# An antibody Fv against a putative hydrogenase delta subunit

The surface covered by the binder consisted of two helical stretches and the loops following them, with aliphatic side chains set among glutamates. It belonged to the delta subunit of a putative methyl-viologen-reducing hydrogenase from Carboxydothermus.

Target sequence: MTAKILIYQCSYCSYLTFDLLSQYKISLPDNIVLTDLPCTGTISVNMLLEAVENGFEKVFVLGGTGNDCRFLKGSQRAQKRVEEAVKILKEIGYDRATIAFYGLKPGDVDSLKNILSTI

Starting Fv: VH: QVQLVQSGAEVKKPGSSVKVSCKASGGLKDYDAINWVRQAPGQGLEWMGGILIIYSYLNYAQKFQGRVTITADKSTSTAYMELSSLRSEDTAVYYCARTPTRGYYDPDGRDVWGQGTTVTVSS VL: QSVLTQPPSASGTPGQRVTISCSGSSSNIGLRELNWYQQLPGTAPKLLIYDNNKRPSGVPDRFSGSKSGTSASLAISGLQSEDEADYYCAATSILATASVFGGGIKLTVL

Here is the predicted structure of the unmutated complex.
């Protein structure tokens, strides 16, 4: 069976980058489920854990970076929640899932392409 | 060293509720999971729901969704299961259990079941 | 919705090896950790196997578990009269907060 991958993306931070990826004719692999969120700051630790329990071996949160104004706080909260979910999996000794946060600048197709090729 | 001690047997009328307690003598820790399982006379084990203490991560069996409420109070080291709208088919022994997680093993009490609480629903 | 299927009964003679099966689906056995429980008459269940094949302290090594795809097995070697009990498989979520039990199998030692 092919490993399932869940990607949460920020509609305001990474949406344009996925649109540009399509312009470059790079298709998503069949085992990736892409889920749009208006702000990744709405992601809870329980959402991340539930995704793992639903069979996603990889759960990625794509948020914004650095100086990108209002979305910085949402991405910072999402990153902290990813870190906490990772800590919980480590404490219970579960090592068959990966939860990670990636920051992307709008339109950075090369970085997204690189992330997609390594997952 | 960890023991789960449950509240005593109860006789209830149809339509009422029952709340069963489960006290952990070694305390309830953040990464403990407490599950509730019942067993009707002559029947098998039936999972009702479970809670991971940290973040109160809850799951309920679909059959009991809307009738069961599971809570935990770390300050008293006690978990609770409340079942509402009781029917005669809810007559069973109700167990709480500390359920092992992958890769974690506590030889002092990780696999611990309470003694069971008999709930009889009769008119 | 999730169902784990076990045969209703099994039997063996002292000293024999008995294998008890448990069948499920990709959504339960395929995804989840598989536990085995022993229940002696009039007592609470006792964990025999967790995380598919691991034994808690105090469980003899003649009990062994395995999982393959959507099926799991409990093997009991050197069968003893005190092994006569009901045996349940359970598919338990990664956080141990959701489980589904098989219907149980009554093991008789002849």

Every structure and binding outcome here was computed, and none came from measurement. Binder residues carry the label VH or VL, and unlabelled residues are the target's. Numbering runs sequentially along each chain.

## VH Y57N and VL L95Y

In the starting design, the first baseline, VH Y57 rested against N46. VL L95 touched L49 and E53, and its backbone hydrogen-bonded to E53. Were both mutations adopted, the prediction ran, the target would be held more weakly.

The candidate could not be placed reliably on the target. Either the lost ring or the added bulk might have spoiled the fit.

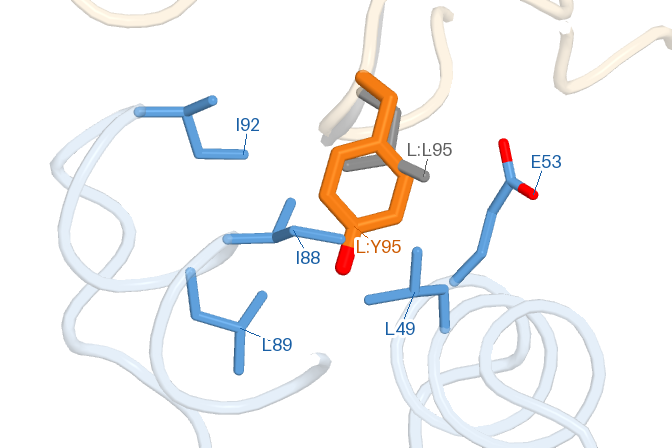
VL L95Y is shown with the old side chain gray, the new one orange, and target L49, E53, I88, L89 and I92 blue. Throughout, dashed lines are the polar contacts of just the one model drawn; the discussion ignores those that don't recur across predictions.

## VH I54R and VH Y57D

VH I54 had no consistent partner, while VH Y57 lay against N46. The computed effect of the pair was unfavorable for binding.

No dependable binding geometry emerged. An aspartate may have been unwelcome near the target's glutamates, though the arginine could also have contributed.

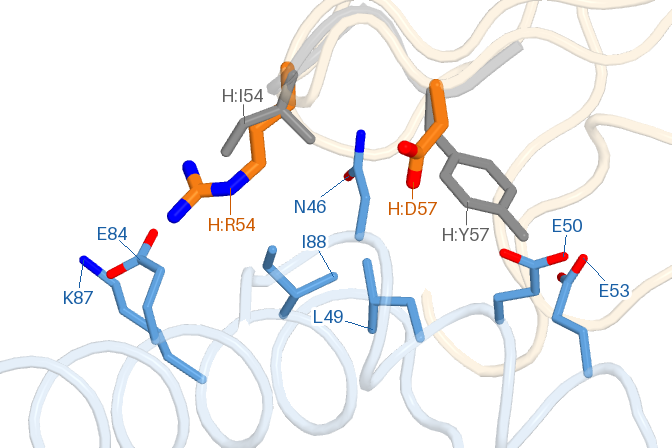
VH Y57D and VH I54R are overlaid on the earlier pose, beside target N46, L49, E50, E53, E84, K87 and I88.

## VL L31Y

VL L31, in CDR-L1, touched the loop residue G55. By the model's reckoning, the tyrosine variant bound about as well as the baseline, which was retained.

The ring met the same glycine, suggesting that extra bulk found little to engage. Elsewhere, VH T101 gained packing against I92, and VL I94 lost its packing against E53.

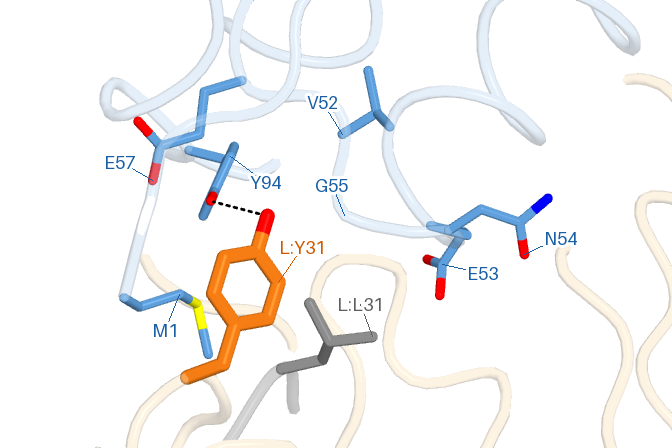
VL L31Y appears with target M1, V52, E53, N54, G55, E57 and Y94.

## VH Y57L

This candidate replaced only the CDR-H2 tyrosine beside N46. With VH Y57L, predicted binding weakened.

The complex had no convincing arrangement. Leucine is hydrophobic but lacks the ring and hydroxyl, so hydrophobicity alone seemed insufficient here.

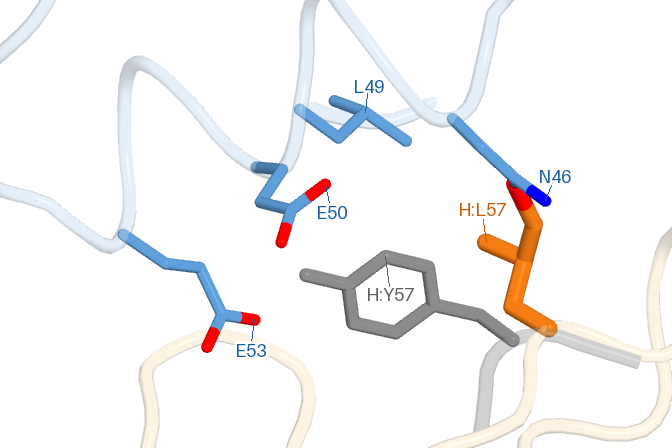
VH Y57L appears with target N46, L49, E50 and E53.

## VH N59H

VH N59, also in CDR-H2, only grazed E53. Should histidine take its place, the target was expected to be held more tightly, and this candidate became the baseline.

The histidine packed against E50 and hydrogen-bonded to it. VH Y57 gained its own bond to E50 and contact with L49, while VL L95 reached I92 and VL S93 lost its bond to E53. Imidazole can donate a hydrogen bond to a carboxylate, and engaging E50 probably explained the gain.

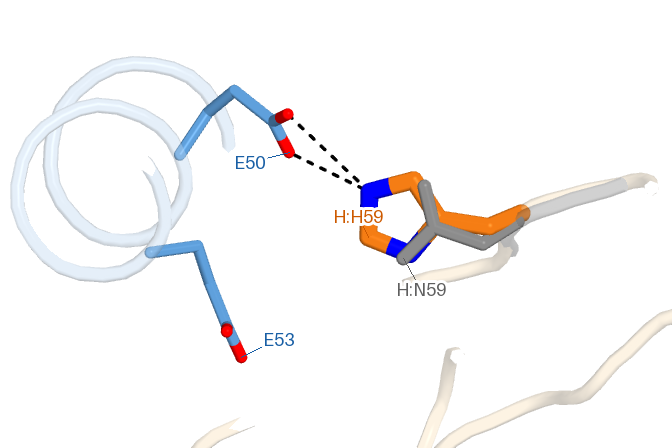
VH N59H appears with target E50 and E53.

## VL I94P and VL A98I

In CDR-L3, VL I94 contacted V52, E53 and Y94, with a backbone hydrogen bond to E53; VL A98 had no regular contact. The pair's modelled effect was favorable for binding, and both were carried forward.

Proline kept the packing but lost the bond, and the new isoleucine brushed E53. VL D51 formed a salt bridge with R96, VH I54 met I88, and VH H59 met E53. Proline may have stiffened the loop in a useful shape, but neither mutation was tested alone.

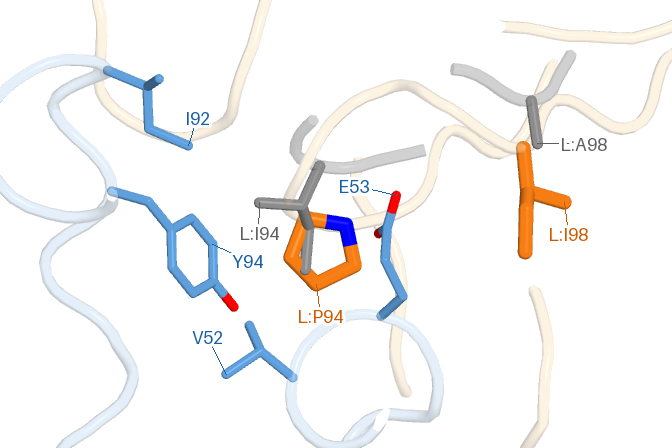
VL I94P and VL A98I appear with target V52, E53, I92 and Y94.

## VL L31N and VL P94L

VL L31 now skimmed N54 and G55, while VL P94 sat against V52, E53 and Y94. The model judged this variant a far weaker binder than the baseline.

Its position on the target was unresolved. Losing proline's backbone restraint was a plausible cause, inseparable from that of introducing the polar asparagine.

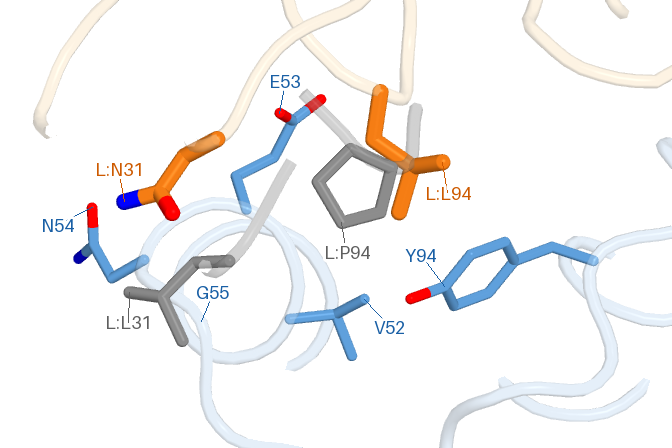
VL P94L and VL L31N appear with target V52, E53, N54, G55 and Y94.

## VL L31Y and VL L95N

VL L31 lay lightly against N54 and G55, whereas VL L95 engaged L49, E53 and I92 and bonded to E53 through its backbone. With these mutations, predicted binding weakened sharply.

No trustworthy pose was found. Because VL L31Y had been neutral on an earlier baseline, suspicion fell on asparagine, a poor match for the aliphatic L49 and I92.

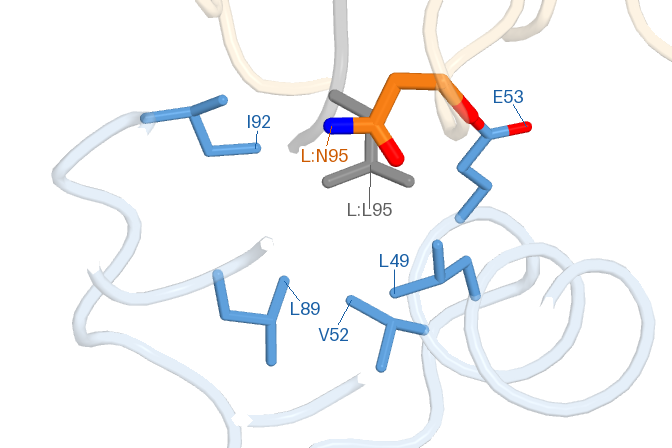
VL L95N appears with target L49, V52, E53, L89 and I92.

## VH Y57W

VH Y57 by now spanned N46, L49, E50 and E53, hydrogen-bonding to both the side chain and backbone of E50. Were tryptophan adopted, the modelled hold on the target would loosen.

The indole still covered L49, E50 and E53 but lost N46 and the hydrogen bonds. VH Y55 also lost its packing against E84, as did VH H59 against E53. As with leucine, the result suggested a preference for tyrosine's particular shape and hydroxyl.

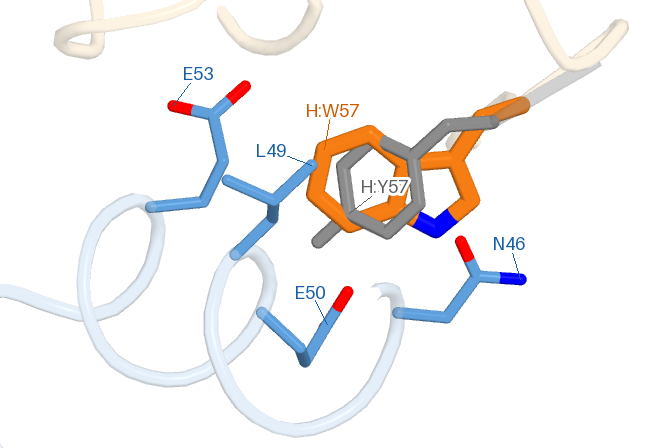
VH Y57W appears with target N46, L49, E50 and E53.

## VH D32R and VH T101K

VH D32, in CDR-H1, had no lasting contact; VH T101, in CDR-H3, hydrogen-bonded to the backbone of I92. The computed effect was favorable for binding, and both mutations entered the baseline.

Neither new residue touched the target consistently. VH I54 gained contact with E91, VH Y55 with L49, and VL L95 with Y94, while VH Y31 left I88 and VH Y55 left E84. Added positive charge may have suited this acidic surface, but direct contacts did not explain the gain.

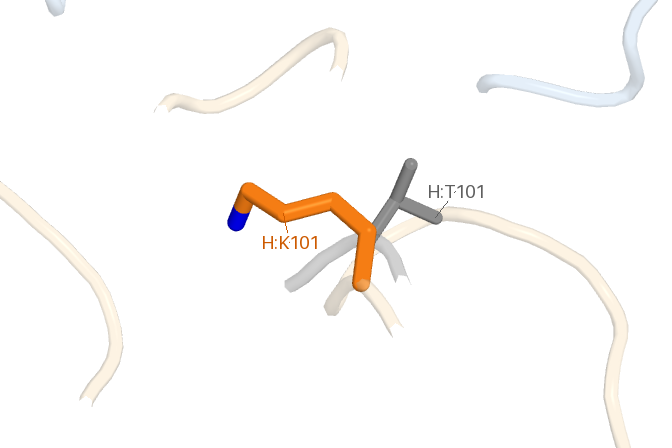
VH T101K is shown with the old binder overlaid on the new pose and no target residue near enough to draw.

## VH G103A

VH G103 shared a backbone-to-backbone hydrogen bond with D95. By the model's estimate, the alanine variant roughly matched the baseline, and it was not kept.

Alanine lost that bond and only grazed G93, Y94 and R96, suggesting that the bond was dispensable.

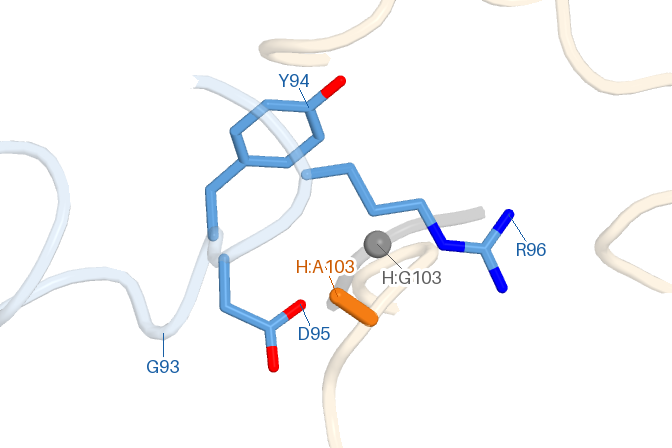
VH G103A appears with target G93, Y94, D95 and R96.

## VH R102P and VH P107E

VH R102 pressed against the similarly charged R96, and VH P107 had no stable partner. With both mutations, predicted binding held steady, and the baseline stood.

The new proline brushed Y94 and R96, and glutamate found no partner. VH Y105 gained packing and a backbone hydrogen bond with G93. Relief of repulsion may have offset the arginine's lost packing.

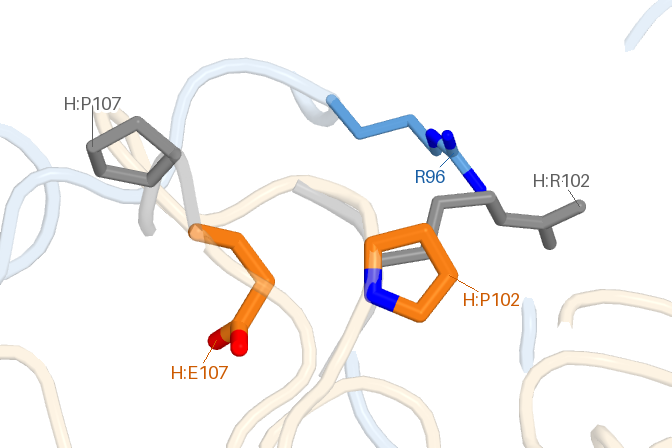
VH R102P and VH P107E appear with target R96.

## VH Y105G and VH P107E

VH Y105 scarcely reached G93, and VH P107 made no regular contact. Were this pair adopted, the target was expected to be held about equally tightly, so the baseline remained.

Neither replacement engaged the target, consistent with a peripheral role for these positions.

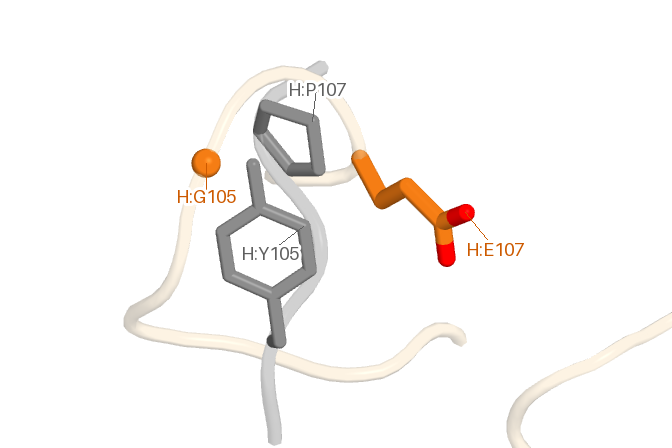
VH Y105G and VH P107E are shown with the old binder overlaid on the new pose and no target residue near enough to draw.

## VH R102P and VL L31I

VH R102 adjoined R96, while VL L31 just reached N54. The modelled effect was neutral for binding, and neither mutation was kept.

Proline settled against Y94, and isoleucine against N54 and G55. These contacts apparently did no more than replace those given up.

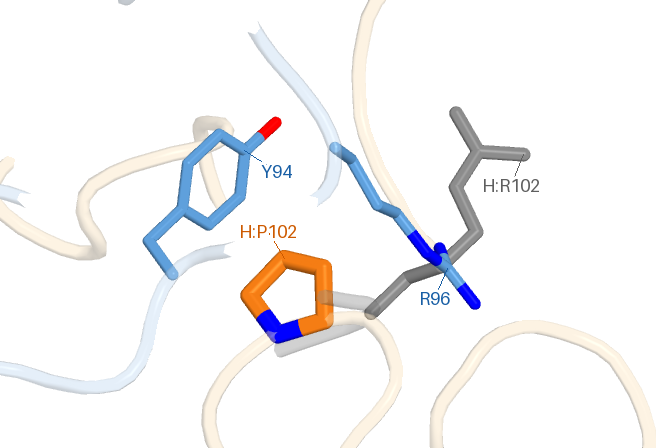
VH R102P appears with target Y94 and R96.

## The resulting design

The best design carried VH D32R, VH N59H, VH T101K, VL I94P and VL A98I. It was predicted to bind far better than the starting Fv, although confidence in its interface was only moderate.

Final Fv: VH: QVQLVQSGAEVKKPGSSVKVSCKASGGLKDYRAINWVRQAPGQGLEWMGGILIIYSYLHYAQKFQGRVTITADKSTSTAYMELSSLRSEDTAVYYCARTPKRGYYDPDGRDVWGQGTTVTVSS VL: QSVLTQPPSASGTPGQRVTISCSGSSSNIGLRELNWYQQLPGTAPKLLIYDNNKRPSGVPDRFSGSKSGTSASLAISGLQSEDEADYYCAATSPLATISVFGGGIKLTVL

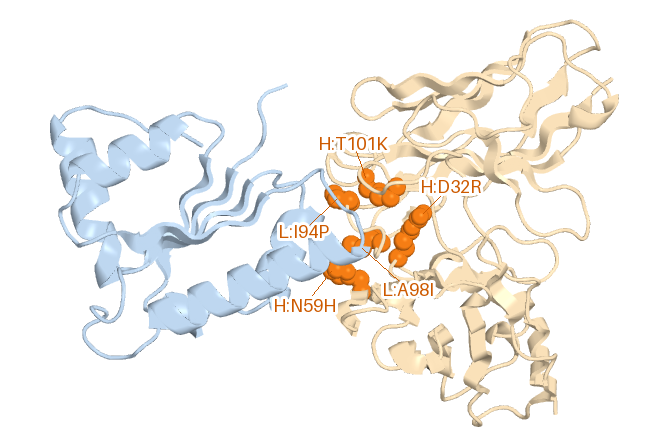
The final complex shows the target in pale blue, the binder in pale orange, and side chains changed from the start as orange spheres.

The predictions favored a binder that covered the helices' aliphatic side chains while offering hydrogen bonds to their glutamates. In CDR-H2, this meant tyrosine at VH 57 and histidine at VH 59 bonding to E50, with VH Y55 over V45, L49 and I88. In CDR-L3, it meant proline at VL 94 beside V52 and leucine at VL 95 against L49, V52 and Y94, while VL S93, VL T97 and the VL L95 backbone bonded to E53.

Added positive charge at VH 32 and 101 was favored as a pair, and the mutations tried at VH 102, 103, 105 and 107 mattered little. The predictions argued against replacing VH Y57 and, on evidence from paired mutations only, against disturbing VL P94 or making VL L95 polar or aromatic.